# Mutating a helical minibinder against a Passeridae protein

Target sequence: MAENMKKIQEARDEVTSLSENITEEIDRIKEAQNHTAQKIKELAASIKKLEEDLKKLRQDAAKWKEESSNEISQQLEALLEETKRELQKMGEQQEMRKAMLEQLVTEITNKVNEQMSWLR

Starting binder sequence: DSELKEYLFEQDEKVDKKADKHLKKFEKFLKKVKKKAEEAEEEDDDEKSKKKKKFFPSAAKIAEKIIEGLKKFKKERKGVKKDTKFIAKLL

Folding the sequences together gives this model.
């Protein structure tokens, strides 16, 4: 009886320590995910500003009717548009990863609670 | 659980491959534009050449800023892949 109670308490202490370590790592990953989302947002904002600069270049190229300048401005526009589409996809993927992390936290919490219940 | 782990790794691989492909496209484009800027500097100073001498460096600056942004993004990806490995261990 007393020996079993001691072993149960040692198991509960171990589960508690593991849960705290996992929680600390999850908090660090949450901060890293927020940092990544901010970097995606910053790059998207930079592209939007550069689209304004490109608009001026396209207008100049159109005025000159110079083939080389028109070709370069059109190629740059295509590259920027492709990059913008890929950043949109990356932002959506980042949101999905955030949602999966929240689900993982819930599952770990439930599993820890289950283990603590069995050790009582 | 196994399906979720595979999805995370597949998404990381796709993002990294696309970022690499985009970066290479911009670097190839930048090289082309810089060559045209050099050719324009060798031309006589007429009105058309003066416009080219301003235009191509401006286009190059836009490409350079995107390349810099993509390189910073790729650097951040190392942390994301490390976190994916940790998350997979919890699953």
């Amino acid at each position: 009886m007393a020996e079993n109670m001691k072993k149960i308490q040692e198991a509960r202490d171990e589960v508690t320590s593991l849960s705290e370590n996992i929680t600390e790592e999850i908090d660090r990953i949450k901060e890293a995910q927020n940092h990544t989302a901010q970097k995606i947002k910053e790059l998207a904002a930079s592209i939007k500003k550069l689209e304004e600069d490109l608009k001026k270049l396209r207008q100049d190229a159109a005025k000159w009717k110079e083939e080389s300048s028109n070709e370069i401005s059109q190629q740059l526009e295509a590259l920027l548009e492709e990059t913008k589409r890929e950043l949109q996809k990356m932002g959506e993927q980042q949101e999905m990863r955030k949602a999966m992390l929240e689900q993982l936290v819930t599952e770990i919490t439930n599993k820890v609670n289950e283990q603590m219940s069995w050790l009582r | 659980d196994s399906e979720l782990k595979e999805y995370l790794f597949e998404q990381d691989e796709k993002v990294d491959k696309k970022a690499d492909k985009h970066l290479k496209k911009f670097e190839k484009f930048l090289k082309k534009v810089k060559k045209k800027a050099e050719e324009a500097e060798e031309e006589d100073d007429d009105e058309k050449s003066k416009k080219k001498k301003k235009f191509f460096p401006s286009a190059a600056k836009i490409a350079e800023k995107i390349i810099e942004g993509l390189k910073k993004f790729k650097k951040e990806r190392k942390g994301v892949k490390k976190d994916t490995k940790f998350i997979a261990k919890l699953l």

The target is polyamine-modulated factor 1-binding protein 1-like from Passeridae, possibly a single domain of it. The site is a long, almost entirely helical surface on which leucines, isoleucines and methionines lie among charged residues. The 91-residue minibinder meets it with two helices.

All structures and effects on binding are computed, not measured, and may be mistaken. Each round mutates the incumbent, the best binder so far, and is compared with it.

## 1. Leu8Met, Phe29Val and Lys36Trp

These mutations together raise a flag for a possible large affinity loss. Binder Phe29 packs against target Ile72, Gln75, Leu76 and Leu79, whereas valine reaches only the leucines. Binder Met8 keeps target Met100 but loses Arg97, and binder Trp36 adds target Ser68 to its Ile72 contact. Thinner packing may be responsible, but no mutation is isolated. The starting design stays.

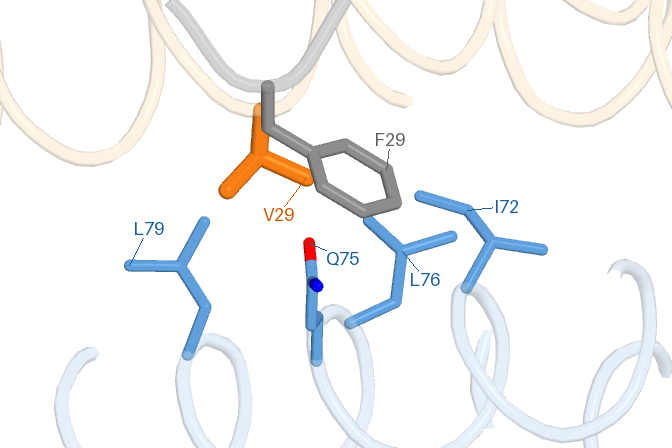
Phe29Val beside target Ile72, Gln75, Leu76 and Leu79, with the old side chain gray, the new one orange and target residues blue. These views use one predicted model apiece and draw its polar contacts as dashes; only those that persist from model to model count as bonds in the text.

## 2. Phe55Met

Should Phe55Met be adopted, the target is expected to be held far more weakly. In the binder's second helix, Phe55 lies against target Leu57, Ala61, Trp64, Ser69 and Ile72. Methionine touches only Trp64 and Ser68, and the salt bridge from binder Lys52 to target Glu66 disappears. A flexible chain probably fills this space less well than a broad ring. The incumbent stands.

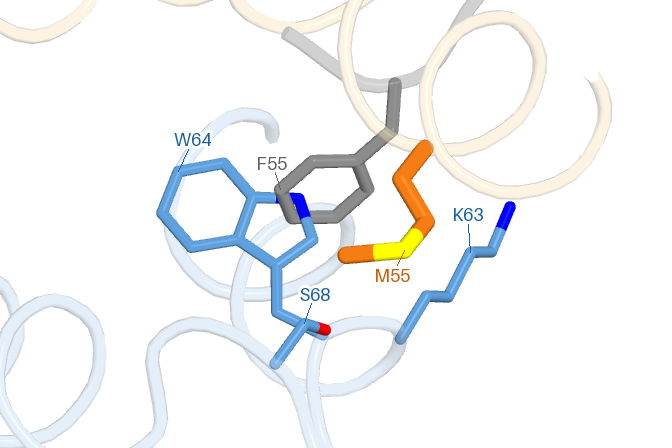
Phe55Met with target Lys63, Trp64 and Ser68, the old binder overlaid on the new pose.

## 3. Phe55His

According to the prediction, Phe55His makes the binder much worse at holding the target. No reliable pose emerges, so contacts cannot be compared. Histidine is smaller and more polar than phenylalanine, which suggests, together with the methionine result, that this position needs a ring that is also hydrophobic. Phe55 is retained.

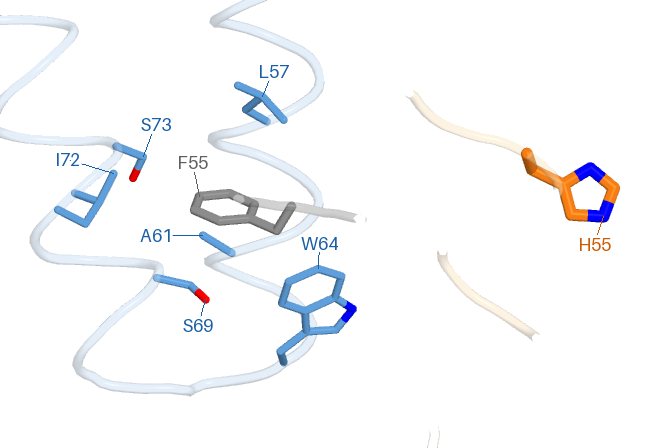
Phe55His overlaid on the earlier design's pose, with target Leu57, Ala61, Trp64, Ser69, Ile72 and Ser73.

## 4. Tyr7Phe

Tyr7Phe is flagged as probably neutral for affinity. Either ring, early in the binder's first helix, packs against target Met96, so the hydroxyl appears to contribute little. The mutation is not carried forward.

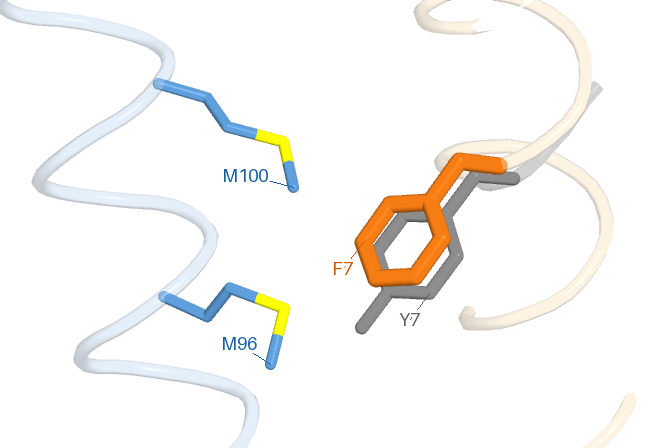
Tyr7Phe beside target Met96 and Met100.

## 5. Leu4Val, Leu8Ser and Glu76Thr

With these mutations adopted, the predicted hold on the target becomes far weaker. Both binder leucines pack against target Met100, and Leu8 also against Arg97, but neither shorter replacement keeps a stable contact. Binder position 76 trades a hydrogen bond to target His35 for packing on Leu43, and the pose shifts. Lost hydrophobic cover is a plausible cause, though the effects cannot be separated. All three are discarded.

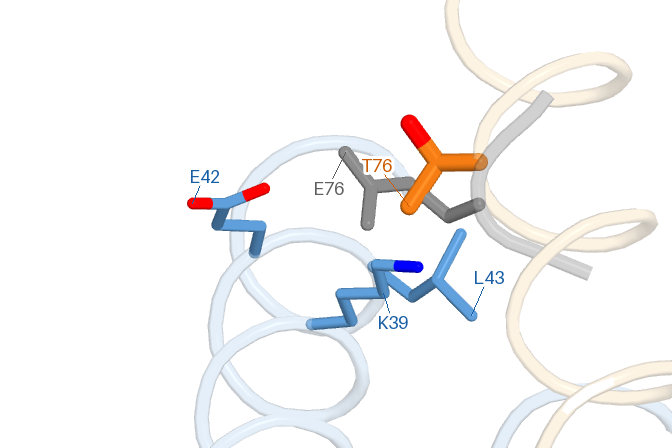
Glu76Thr with target Lys39, Glu42 and Leu43, the old binder overlaid on the new pose.

## 6. Leu8Tyr

The prediction has Leu8Tyr making the binder much worse at holding the target. Tyrosine keeps leucine's contacts with target Arg97 and Met100, adds Met96 and hydrogen-bonds to the Arg97 backbone. Elsewhere, binder Leu4 leaves target Met100, and binder Lys32 loses target Glu71 and Ile72. The local gains do not explain the outcome, though the distant losses may contribute. The incumbent is unchanged.

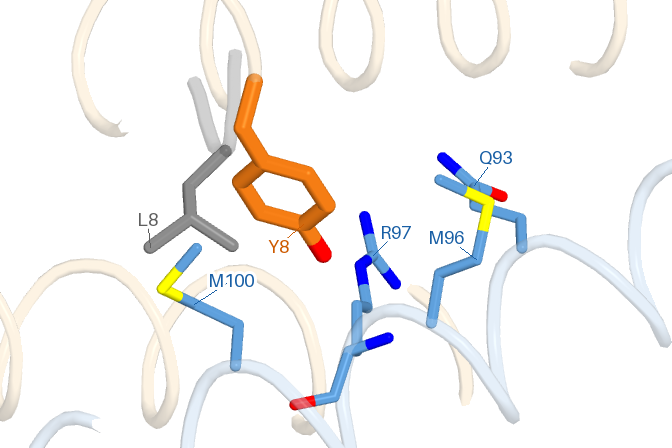
Leu8Tyr with target Gln93, Met96, Arg97 and Met100, the old binder overlaid on the new pose.

## 7. Leu8Phe

The flag on Leu8Phe is a possible affinity gain. The ring spans target Met96, Arg97 and Met100, extending leucine's reach, although binder Leu4 and Tyr7 lose their methionine contacts. Farther along, binder His22 gains a hydrogen bond to target Glu82, and binder Phe26 reaches target Leu76.

Aromatic rings pack well against methionine, but tyrosine touches the same residues. Its hydroxyl may therefore be costly to bury here, or may force a less favorable fit. The Leu8Phe design becomes the incumbent.

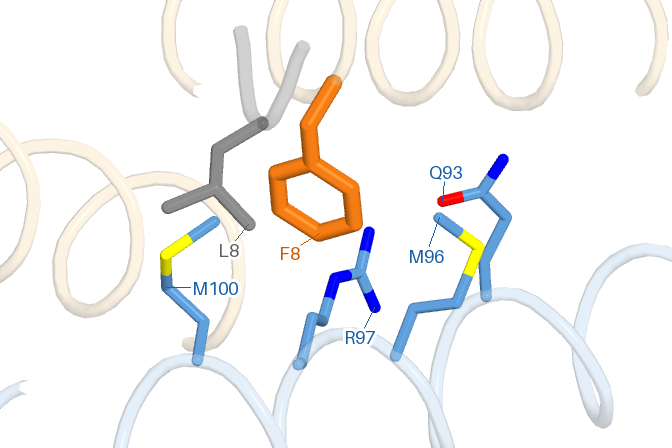
Leu8Phe with target Gln93, Met96, Arg97 and Met100, the old binder overlaid on the new pose.

## 8. Ile66Thr, Phe73Leu and Phe86Lys

Should this set be adopted, the target is predicted to be held more tightly. All three lie in the binder's second helix. Position 66 keeps target Leu80 and exchanges Leu50 for Ile47 and Thr83. Position 73 keeps target Lys39 and Ile40 and exchanges Thr36 and Met90 for Leu43. Binder Lys86 gives up phenylalanine's packing on target Glu25 and Ile29.

Smaller side chains may let the helices settle together, as binder Phe26 now reaches target Leu80 and binder Leu70 reaches target Thr83. No single mutation can be credited, and all three enter the incumbent.

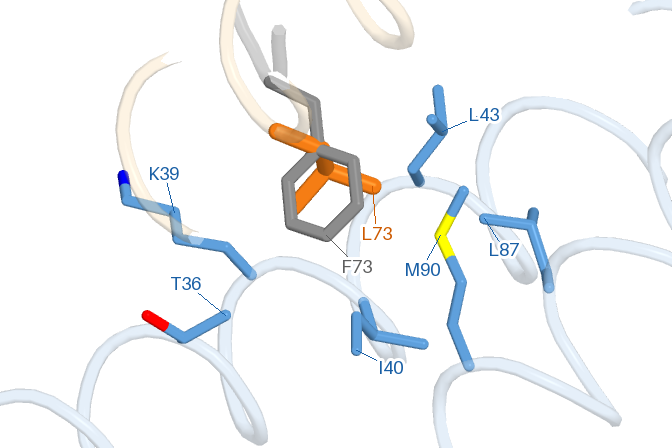
Phe73Leu with target Thr36, Lys39, Ile40, Leu43, Leu87 and Met90.

## 9. Phe9Leu, Gln11Glu and His22Leu

According to the prediction, this combination makes the binder worse at holding the target. Binder position 9 has no lasting contact in either form, and position 11 only grazes target Gln93. Binder Leu22 still packs against target Glu82, Thr83 and Glu86, but loses Leu79 and histidine's hydrogen bonds to Glu82 and Thr83. Those bonds are the likeliest cause, though this round does not isolate them. The incumbent stays.

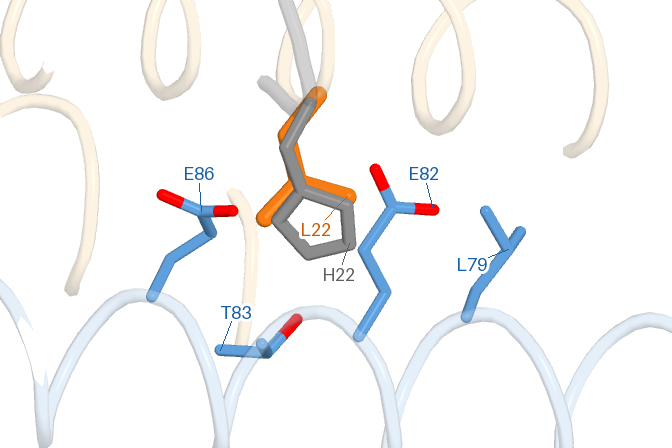
His22Leu with target Leu79, Glu82, Thr83 and Glu86.

## 10. His22Gly

His22Gly draws a flag for a possible large affinity loss. Glycine removes both the hydrogen bonds and the packing of binder His22, leaving only marginal contact with target Glu86. It also tends to destabilize helices. With the leucine variant, this suggests that the acidic patch favors both bulk and hydrogen bonding. His22 is kept.

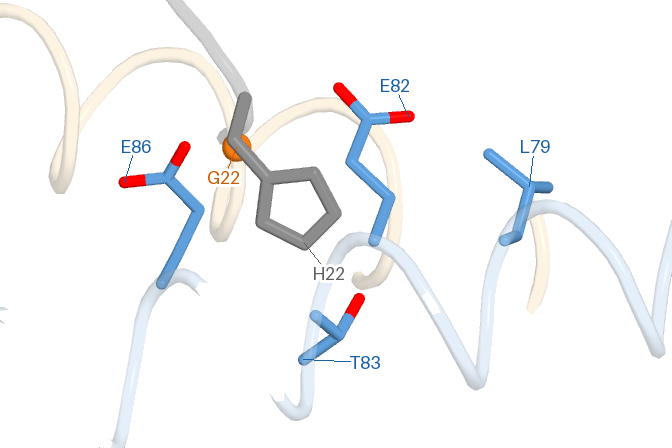
His22Gly with target Leu79, Glu82, Thr83 and Glu86.

## 11. Phe56Tyr

Were Phe56Tyr adopted, the target would be expected to be held about equally tightly. Binder Phe56 packs against target Ser68, Ser69 and Ile72. Tyrosine keeps the latter two and hydrogen-bonds to Glu66, Ser68 and the Ser69 backbone. These bonds may merely replace bonds to water. The mutation is not retained.

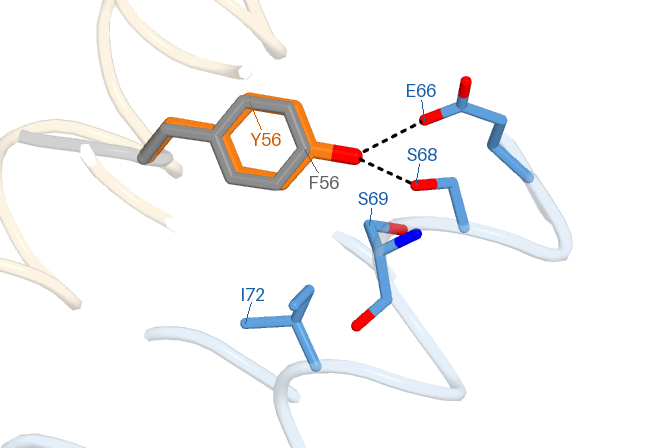
Phe56Tyr with target Glu66, Ser68, Ser69 and Ile72.

## 12. Gln11Glu

By the prediction, Gln11Glu alone leaves the binder no better or worse at holding the target. A glancing contact with target Gln93 disappears, and the new charge has no stable partner. This points to the other mutations as the source of the decline in round 9. The incumbent keeps Gln11.

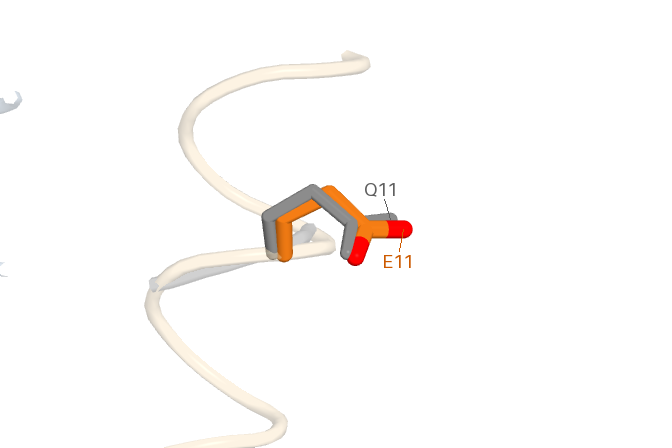
Gln11Glu, with no target residue near enough to draw.

## 13. Val33Trp

Val33Trp is flagged for a possible affinity loss. Tryptophan packs against target Ile72, as valine does, without finding another partner. Neighboring binder Lys32 loses its packing on target Ile72 and its hydrogen bond to Gln75, so the larger ring may crowd this spot. Val33 remains.

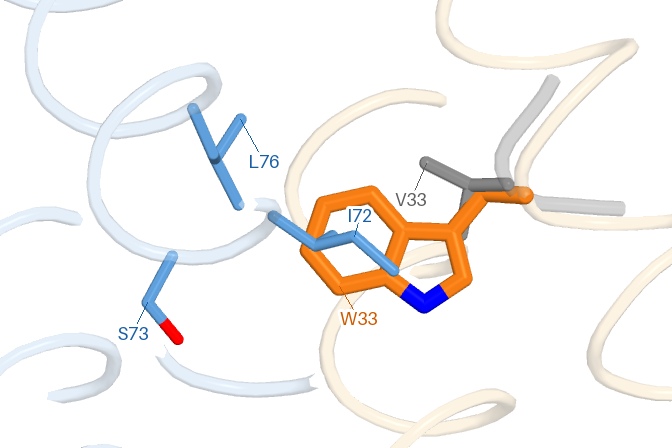
Val33Trp with target Ile72, Ser73 and Leu76.

## 14. Asp16His, Lys32His and Ala59Ile

If these mutations are adopted, the modelled hold on the target is far weaker. Binder His16 loses aspartate's salt bridge to target Arg97. Binder His32 loses lysine's bridge to target Glu71 and hydrogen bond to Gln75, and only brushes Ile72. Binder Ala59 lies just within reach of target Leu57, Ile72 and Leu76, whereas isoleucine packs against Trp64. Broken charge pairs and added bulk could each contribute. None is carried forward.

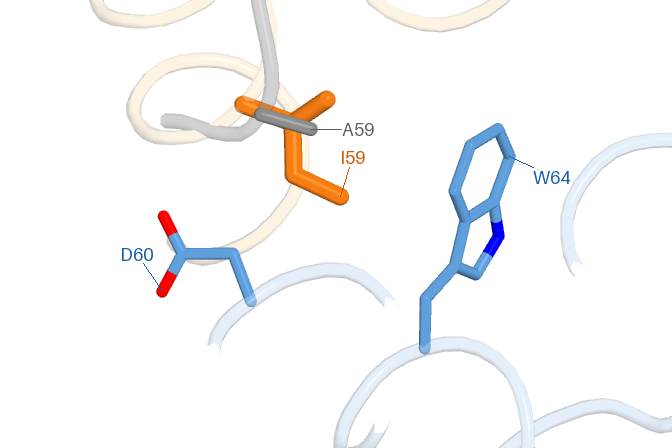
Ala59Ile with target Asp60 and Trp64, the old binder overlaid on the new pose.

## 15. Asp1Ser

The prediction finds the binder about as good at holding the target with Asp1Ser as without it. A backbone hydrogen bond to target Glu107 disappears, but a bond at a flexible chain end is probably worth little. The incumbent stands.

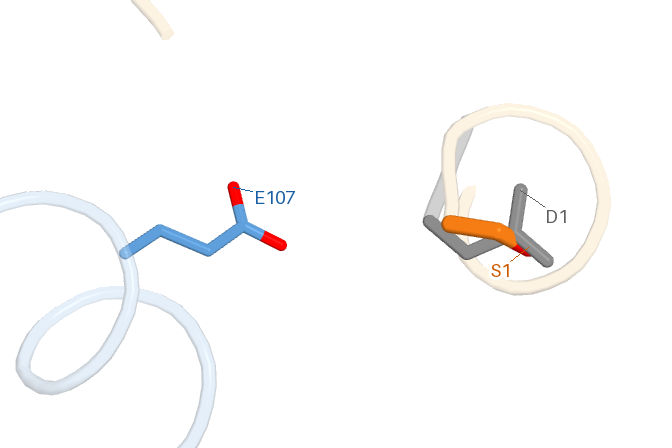
Asp1Ser beside target Glu107.

## 16. Leu91Phe

The flag on Leu91Phe is likely no change in affinity. At the binder's C-terminus, both side chains pack against target Leu104 and Ile108, although the backbone hydrogen bond to Lys111 is lost. Either hydrophobic residue seems adequate, and Leu91 is kept.

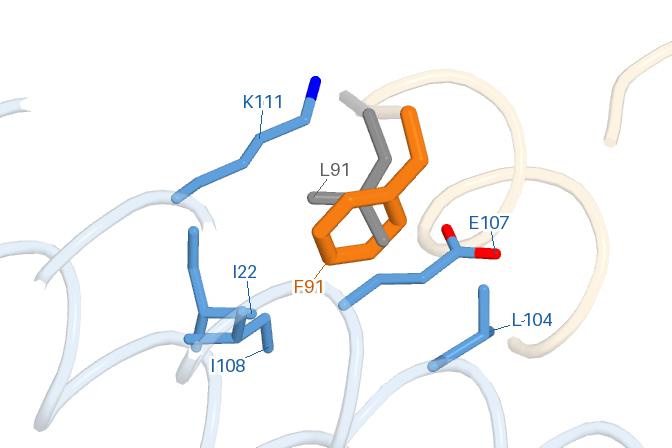
Leu91Phe with target Ile22, Leu104, Glu107, Ile108 and Lys111.

## Resulting design

The best design comes from round 8 and carries Leu8Phe, Ile66Thr, Phe73Leu and Phe86Lys. It is predicted to bind far better than the starting design, and its interface is modelled with confidence.

Final binder sequence: DSELKEYFFEQDEKVDKKADKHLKKFEKFLKKVKKKAEEAEEEDDDEKSKKKKKFFPSAAKIAEKTIEGLKKLKKERKGVKKDTKKIAKLL

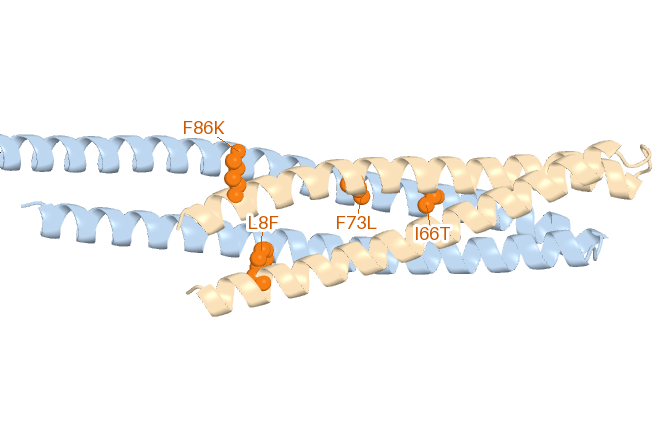
The whole final complex, with the target pale blue, the binder pale orange and side chains that differ from the start as orange spheres.

## What the target wants from a binder

The predictions favor hydrophobic rings at binder position 8, against target Met96, Arg97 and Met100, and at binder position 55, against target Leu57, Trp64 and Ile72. Phenylalanine fares best of the residues tried at both. Binder Phe29, over target Ile72, Leu76 and Leu79, also appears worth keeping, although it is only changed in combination.

Polar parts of the site favor matching partners, particularly binder His22 against target Glu82 and Thr83. Less directly, the predictions support salt bridges from binder Asp16 to target Arg97 and from binder Lys32 to target Glu71. Binder Thr66, Leu73 and Lys86 are favored as a set, while positions 1, 7, 11, 56 and 91 tolerate the modest changes tried.

The predictions argue against tyrosine at binder position 8, methionine or histidine at 55, glycine at 22 and tryptophan at 33. They also show that added hydrogen bonds or bulk need not strengthen the computed binding.